The starting design is a nanobody of 116 residues that sits against a largely helical face of a VapC9 PIN-like domain-containing protein from the Asgard group. Every structure here, and every gain, loss or neutral effect, is a computational estimate rather than a measurement.

Target sequence: MVTVQIILDTNIPVLAIEGNFHLHEELERLISQKHEIVFLSACLREMDIIETKGRKLSRAIQLARKILEQIKIIEYDPPDITNVDDIILSYAKKHRPNCVVVTNDKGLKRKLRKEMIPVIFVKTLDHFELIGSID

Starting nanobody: QVQLVESGGGLVRTGGSLRLSCAASGSDYFSSGRKWYRQAPGLQREWIATIFFLGGELYASSVEGRFTGSRENEETVYLYLNNLEPEDTAVYYCEVRDFDTFESYWGQGTQVTVSS

A model of the two together, with the target as the first chain:
Amino acid sequence: MVTVQIILDTNIPVLAIEGNFHLHEELERLISQKHEIVFLSACLREMDIIETKGRKLSRAIQLARKILEQIKIIEYDPPDITNVDDIILSYAKKHRPNCVVVTNDKGLKRKLRKEMIPVIFVKTLDHFELIGSID
Amino acid sequence: QVQLVESGGGLVRTGGSLRLSCAASGSDYFSSGRKWYRQAPGLQREWIATIFFLGGELYASSVEGRFTGSRENEETVYLYLNNLEPEDTAVYYCEVRDFDTFESYWGQGTQVTVSS
Repeated sequence: MVTVQIILDTNIPVLAIEGNFHLHEELERLISQKHEIVFLSACLREMDIIETKGRKLSRAIQLARKILEQIKIIEYDPPDITNVDDIILSYAKKHRPNCVVVTNDKGLKRKLRKEMIPVIFVKTLDHFELIGSID
Repeated sequence: QVQLVESGGGLVRTGGSLRLSCAASGSDYFSSGRKWYRQAPGLQREWIATIFFLGGELYASSVEGRFTGSRENEETVYLYLNNLEPEDTAVYYCEVRDFDTFESYWGQGTQVTVSS
């Protein structure tokens, strides 16, 4: 039995707080298969950078880190890829068809859908929706 | 203690453009993203856009493709209104929610009037 990887974009933990919904409960509603929620090391490094840019940004990142305490961190540093969106895409392609990416970034969503990778996104501020299918 | 000020409204012709601004200030509030609403006379307030704190945007179908949001900094966001139609005539409101208290704050609104 293959575990589906639910791959979070960098800002999703903060976005869940903005929408005042529980991240795990919403993902379990959409993904009935055995799954695990993962966050890539490149996204953590992006959070580190954001945290240095202002007091309110730092506070938002601190809240996001609390959410991430219960989420598996994946060390994934492909050579020759520095853009975080492309790192996410690279990781997702390696786990196809047993993955889904959570993002509201239109560019990343388009790249993922071109590769037939399912995408979860916030549609109406208080819940996620899924586009695409998991095997 | 959070103060929200919308500005940039006005009278424009059909097909015109405006830039709305939403500035939030105050000590000790912990700002989330910004939500834009509008309300025409006699109608209910309608959500039209969200500009997330760390990036990304959502738009209501009625304005998608015509309205574009952006964040200037932690305190200020803009909403660019393009290809305006008479049906866009409304008072435009901005909302911010405090991450710590989940309380919502609103400004007094800015009037947009689109003439034919």

Numbering runs sequentially along each chain and follows no antibody scheme. In CDR1, Tyr29 and Phe30 lie against target Lys56, and the backbone of Gly33 hydrogen-bonds to target Glu18. CDR2 places Phe52, Phe53 and Leu54 along target helices, while Leu58 reaches target Val122 and Lys123 on a strand. In CDR3, Phe99 covers a mostly nonpolar patch and Asp100 forms a salt bridge with target Arg59. The framework also takes part, with Trp47 on target Leu125 and Glu74 beside target Lys56 and Leu57.

Each variant is a modified nanobody, compared with the best design so far, called the reference.

## Gly33Asn

In the Gly33Asn variant, predicted recognition of the target is far poorer. The CDR1 glycine offers a backbone hydrogen bond to target Glu18, whereas the asparagine variant cannot be placed on the target with confidence. Glycine permits close approaches and unusual backbone angles, and either may matter here. The starting design remains the reference.

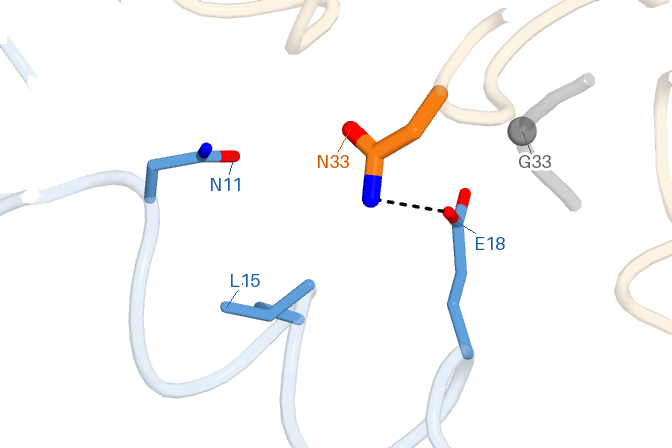
Gly33Asn near target Asn11, Leu15 and Glu18, with the old side chain gray, the new one orange and target residues blue. Throughout, dashed lines are the polar contacts of just the one model drawn; the text counts only contacts that most of the models share.

## Phe99Leu

Per the model, Phe99Leu probably leaves recognition of the target intact. The CDR3 phenylalanine touches target Val14, Ile17, Glu18, Ala60 and Leu63, while leucine keeps only Ile17. That so much contact can go at no apparent cost suggests the aromatic ring is dispensable. The substitution is not carried forward.

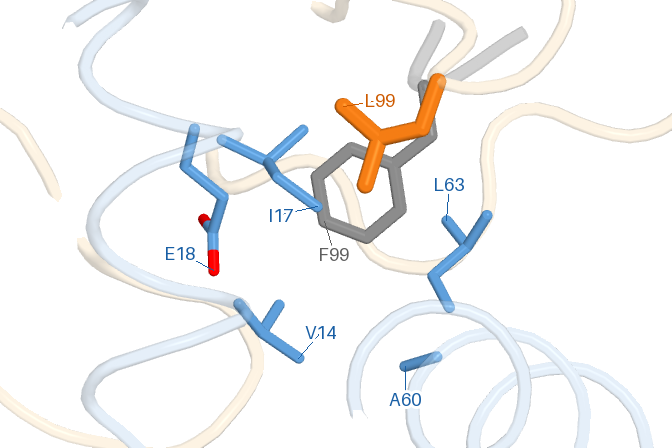
Phe99Leu with target Val14, Ile17, Glu18, Ala60 and Leu63.

## Phe30Glu

The Phe30Glu variant's predicted affinity probably sinks below that of the reference. In CDR1, Phe30 rests on target Lys56, Arg59, Ala60 and Leu63, and with glutamate no reliable binding position emerges. An acid might seem a natural partner for lysine and arginine, but their long carbon stems also offer nonpolar surface, which the ring probably uses. Phe30 stays.

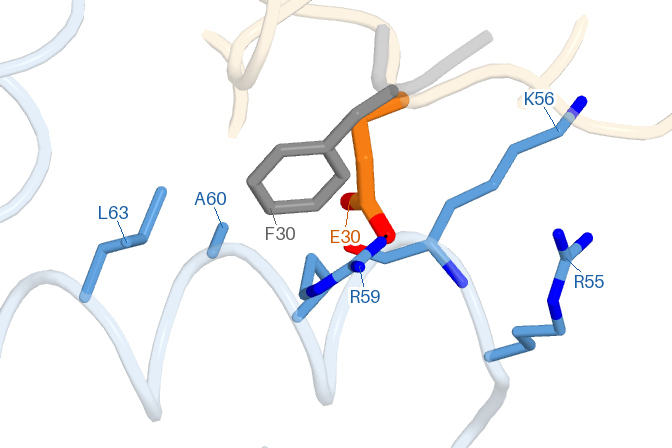
Phe30Glu with target Arg55, Lys56, Arg59, Ala60 and Leu63.

## Phe102Ile

The Phe102Ile variant, set against the reference, is predicted to be an equivalent binder. Phe102 in CDR3 only grazes target Ile17 and Asn20, and isoleucine makes no lasting contact. Elsewhere, binder Leu58 picks up target Thr124. Position 102 appears peripheral, and the reference is unchanged.

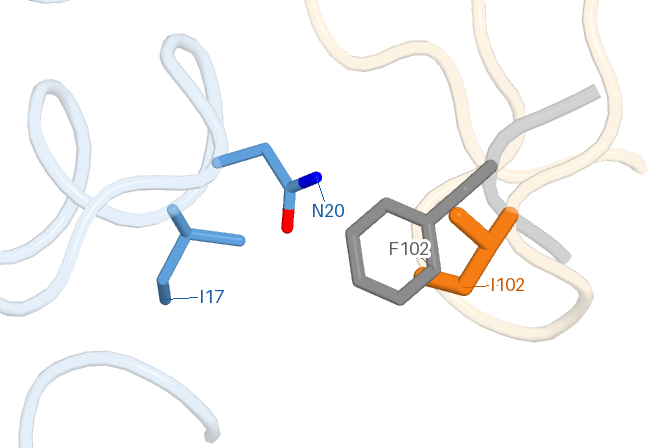
Phe102Ile with target Ile17 and Asn20.

## Leu54Ser

With Leu54Ser, modelled recognition of the target is poorer. The CDR2 leucine lies against Asn11 and Val14 on a target helix, and the serine variant has no dependable placement. A short polar side chain probably cannot replace the nonpolar surface that leucine buries. The substitution is dropped.

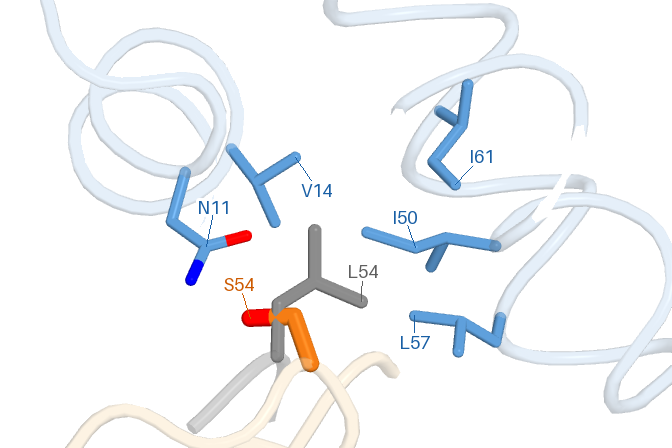
Leu54Ser with target Asn11, Val14, Ile50, Leu57 and Ile61.

## Phe53Leu and Leu54Ile

Per the model, Phe53Leu and Leu54Ile together probably enhance recognition of the target. Leu53 keeps the backbone hydrogen bond to target Glu18 and the packing against Lys56 and Leu57, but gives up Ala60. Ile54 retains target Asn11 and Val14, adds Leu15, Ile50 and Leu57, and makes its own backbone hydrogen bond to Glu18. Framework Glu74 also gains contact with target Gly54 and a hydrogen bond to the backbone of Arg55.

The pair seems to seat CDR2 more snugly among the target's nonpolar side chains, although neither substitution can be credited alone. This variant becomes the reference.

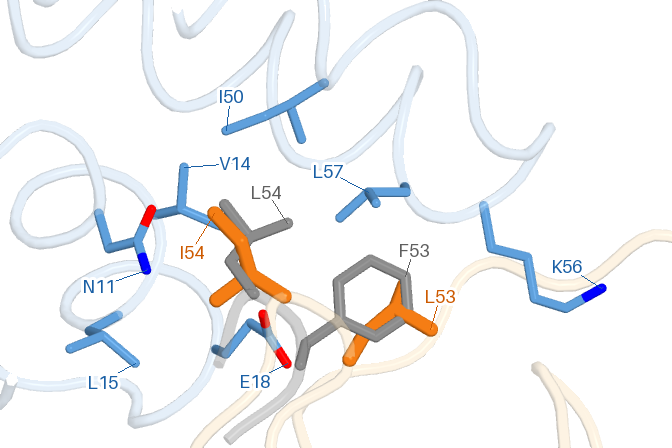
Phe53Leu and Leu54Ile with target Asn11, Val14, Leu15, Glu18, Ile50, Lys56 and Leu57.

## Gly56Gln

The Gly56Gln variant's computed affinity probably rises above that of the reference. Glycine at this CDR2 position has no consistent partner, whereas glutamine reaches target Leu15 and the loop residue Asn104. Its carbon stem and polar tip plausibly suit such a mixed surface.

Binder Leu53 also gains packing against target Glu18. In exchange, binder Ser32 and Gly33 lose their respective packing and hydrogen bond with Glu18, and binder Glu75 loses a salt bridge to target Lys56. Gln56 is carried forward.

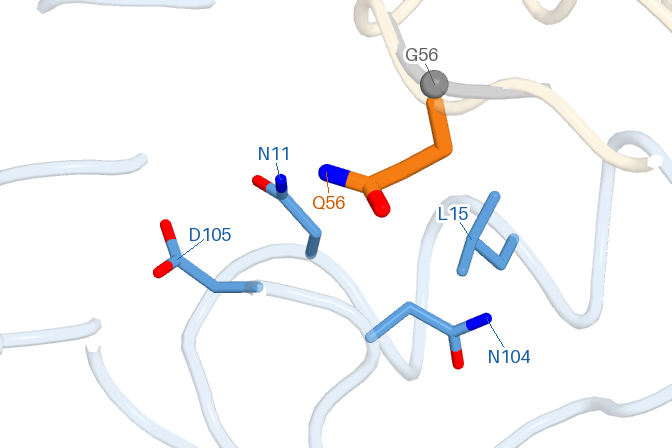
Gly56Gln with target Asn11, Leu15, Asn104 and Asp105.

## Leu58Ile

Set against the reference, Leu58Ile is expected to bind about equally well. Both isomers at this CDR2 position lie on Val122 and Thr124 of the target strand, which seems indifferent to where the side chain branches. The salt bridge from binder Glu75 to target Lys56 returns without evident benefit. Leu58 is kept.

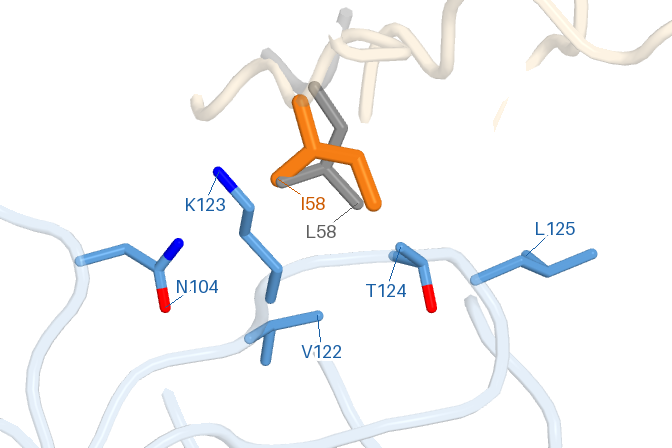
Leu58Ile with target Asn104, Val122, Lys123, Thr124 and Leu125.

## Phe52Leu

In the Phe52Leu variant, predicted recognition is far poorer. Leucine touches the same target residues as the CDR2 phenylalanine, Leu15 and Glu18, although neighbouring binder Ile54 loses its contact with Leu15. These small differences hardly explain the size of the drop. The broad, flat ring may fill this space better and brace the loop. Phe52 stays.

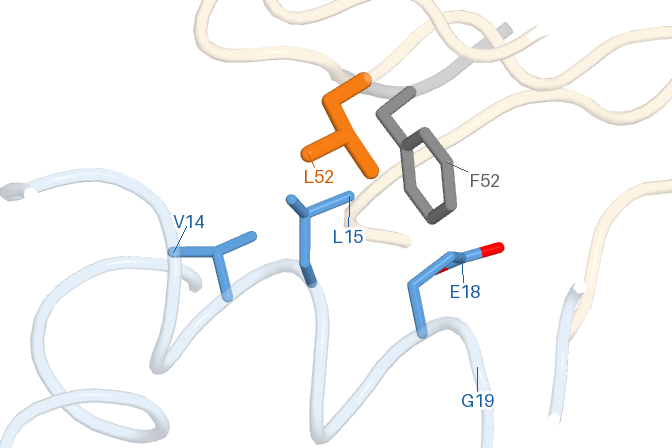
Phe52Leu with target Val14, Leu15, Glu18 and Gly19.

## Leu58His

Per the model, Leu58His probably impairs recognition of the target. Histidine keeps target Val122 and adds a hydrogen bond to Asn104, but loses Thr124. Binder Ser32 regains target Glu18, and binder Glu75 again pairs with target Lys56. Since leucine and isoleucine both serve here, the site probably prefers an aliphatic side chain, and the new hydrogen bond may not repay the cost of taking a polar ring out of water. The reference stands.

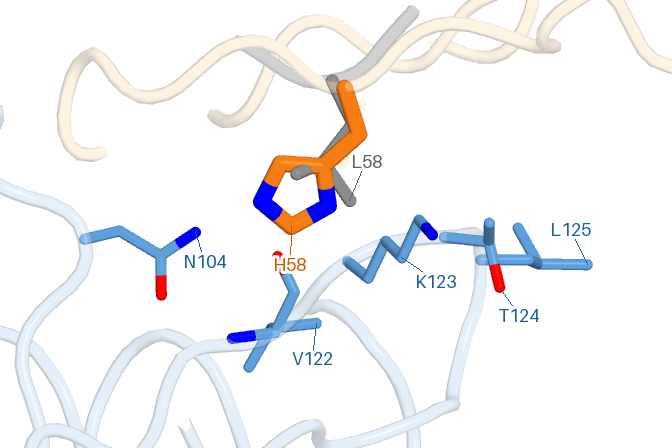
Leu58His with target Asn104, Val122, Lys123, Thr124 and Leu125.

## Ile54Ser

The Ile54Ser variant's predicted affinity probably sinks far below that of the reference. Isoleucine nestles among target Asn11, Val14, Leu15, Ile50 and Leu57 and hydrogen-bonds to Glu18 through its backbone. Serine merely brushes Glu18 and Leu57, and binder Leu58 also loses target Thr124. Serine has now fared poorly in place of both leucine and isoleucine, which points to a need for nonpolar bulk. Ile54 is retained.

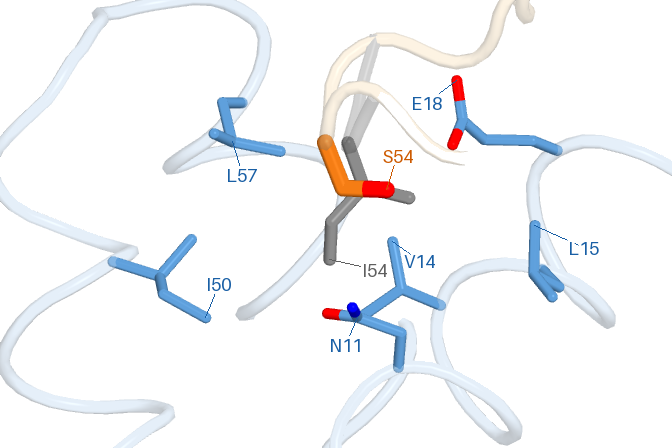
Ile54Ser with target Asn11, Val14, Leu15, Glu18, Ile50 and Leu57.

## Phe99Ile

The Phe99Ile variant, set against the reference, is predicted to be a far stronger binder. In this reference, Phe99 lies on target Ile17, Glu18 and Asn20. Isoleucine keeps Ile17 and trades the others for Arg59, Ala60 and Leu63. Binder Phe30 gains target Arg55 and Lys56, and binder Gly33 forms a backbone-to-backbone hydrogen bond with target Glu18, while binder Leu58 loses target Thr124.

Isoleucine branches close to the backbone, a shape that may fit between the target helices and let CDR1 settle. Leucine's neutral result suggests that being smaller than phenylalanine is not enough, though it was tried in an earlier background. This variant becomes the reference.

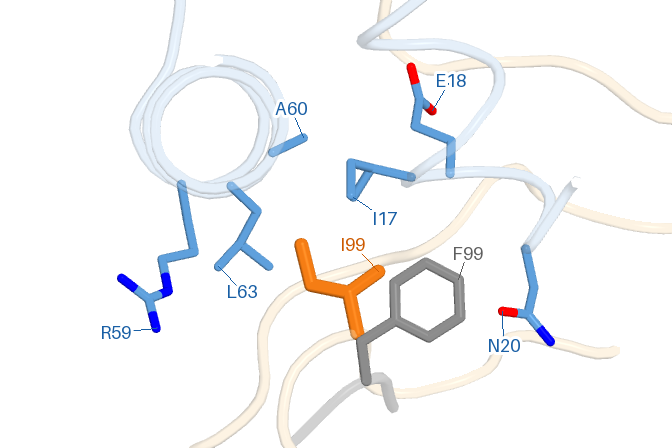
Phe99Ile with target Ile17, Glu18, Asn20, Arg59, Ala60 and Leu63.

## Leu53Val and Tyr59Ser

With Leu53Val and Tyr59Ser, both in CDR2, modelled recognition is far poorer. Valine preserves the backbone hydrogen bond to target Glu18 and the packing on Glu18 and Leu57, but no longer reaches Lys56. Tyr59 only skims target Lys123, and serine has no stable contact. In CDR1, Tyr29 loses its backbone hydrogen bond to target Lys56, and Phe30 loses target Arg55.

A looser hold around Lys56 is one explanation, but the tyrosine could also support the nanobody's own structure, and the two effects cannot be separated. Neither substitution is kept.

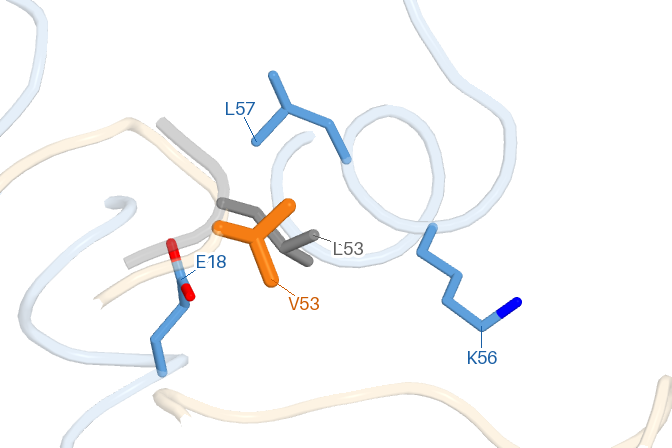
Leu53Val with target Glu18, Lys56 and Leu57.

## Lys35Arg and Ile99Thr

Per the model, Lys35Arg with Ile99Thr probably impairs recognition severely. Arginine in CDR1 rests on target Leu125, as lysine does. Threonine exchanges isoleucine's packing on target Ile17, Arg59, Ala60 and Leu63 for glancing contact with Ile17, Glu18 and Leu63. Binder Phe30 loses target Arg55 and Lys56, while binder Phe102 gains target Asn20.

Threonine branches like isoleucine but is smaller and polar, making it the likelier cause, although a contribution from Arg35 cannot be excluded. The reference is unchanged.

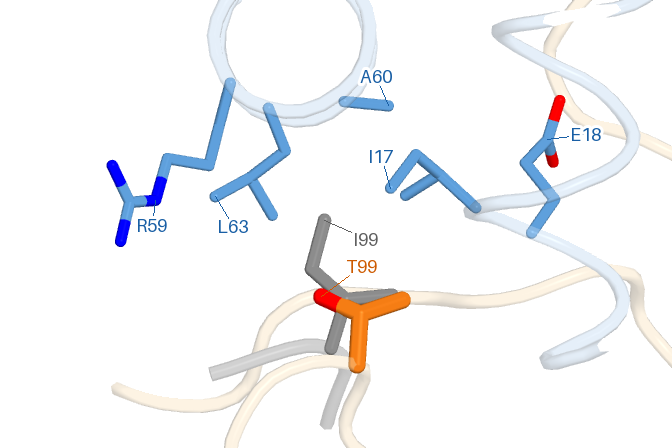
Ile99Thr with target Ile17, Glu18, Arg59, Ala60 and Leu63.

## Arg34Leu

The Arg34Leu variant's computed affinity probably stays level with the reference. Neither side chain at this CDR1 position engages the target steadily. Nearby, the hydrogen bonds from binder Tyr29 to target Lys56 and from binder Gly33 to target Glu18 change form, but both pairings persist. Arg34 remains.

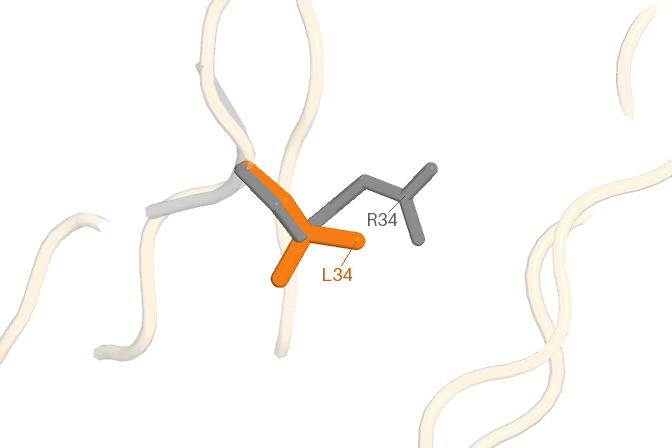
Arg34Leu, with no target residue close enough to be drawn.

## Ser32Gly

Set against the reference, Ser32Gly is predicted to be an equivalent binder. Serine and glycine both make only slight contact with target Glu18, so this CDR1 hydroxyl appears to contribute little. The substitution is not adopted.

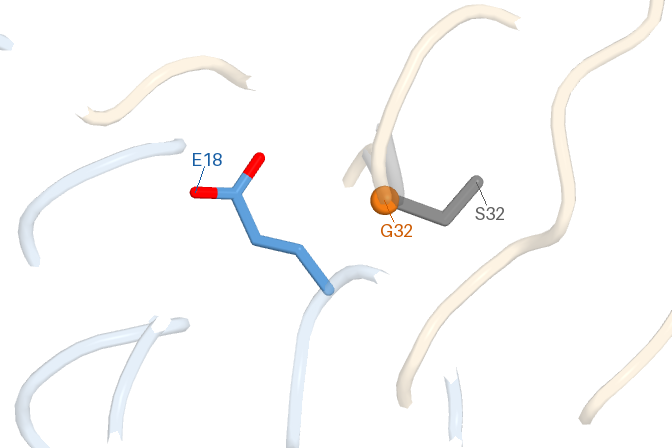
Ser32Gly with target Glu18.

## Glu103Arg

In the Glu103Arg variant, predicted recognition is intact. Neither residue at this CDR3 position holds a contact with the target, which probably explains why reversing the charge is tolerated. Binder Leu58 regains target Thr124 with no clear effect, and the reference stands.

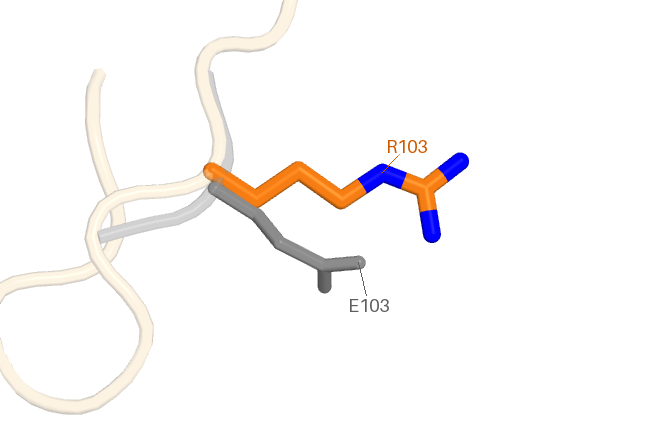
Glu103Arg, with no target residue near enough to be drawn.

## The resulting design and the target's preferences

The best design overall carries Phe53Leu, Leu54Ile, Gly56Gln and Phe99Ile. It is predicted to bind far better than the starting nanobody, and its interface is modelled with confidence.

Final nanobody: QVQLVESGGGLVRTGGSLRLSCAASGSDYFSSGRKWYRQAPGLQREWIATIFLIGQELYASSVEGRFTGSRENEETVYLYLNNLEPEDTAVYYCEVRDIDTFESYWGQGTQVTVSS

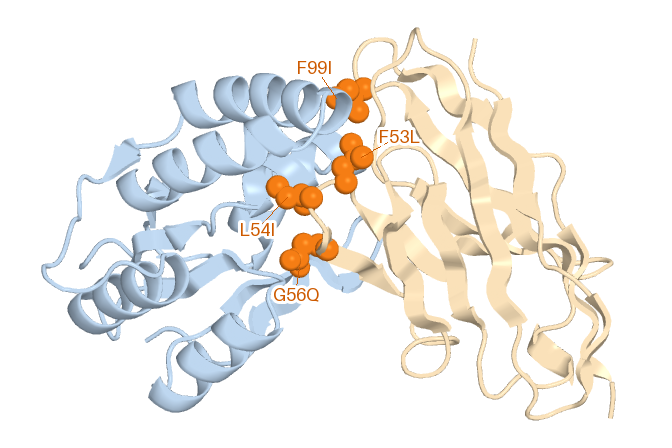
The whole final complex, with the target pale blue, the binder pale orange and the side chains that differ from the start as orange spheres.

The predictions favor well-fitted nonpolar side chains against the target's helices. Binder Ile54 sits among target Val14, Leu15, Ile50 and Leu57, with Leu53 beside it, and binder Ile99 covers target Ile17, Arg59, Ala60 and Leu63. Phenylalanine is preferred at binder position 52, against target Leu15, Glu18 and Phe21, and at position 30, against target Arg55, Lys56 and Arg59. Binder position 56 benefits from glutamine's reach, and position 58 takes leucine or isoleucine.

Polar contacts complete the modelled interface. The backbones of binder Gly33, Leu53 and Ile54 hydrogen-bond to target Glu18, and framework Glu74 hydrogen-bonds to the target backbone from Arg55 to Leu57. Binder Glu64, Glu75 and Asp100 pair with target Lys123, Lys56 and Arg59, respectively, although no variant tests these acids directly.

Binder positions 32, 34, 102 and 103 tolerate the substitutions tried. The predictions argue against glutamate at 30, asparagine at 33, leucine at 52, serine at 54 and histidine at 58. They also disfavor Leu53Val with Tyr59Ser and Lys35Arg with Ile99Thr, each judged only as a pair.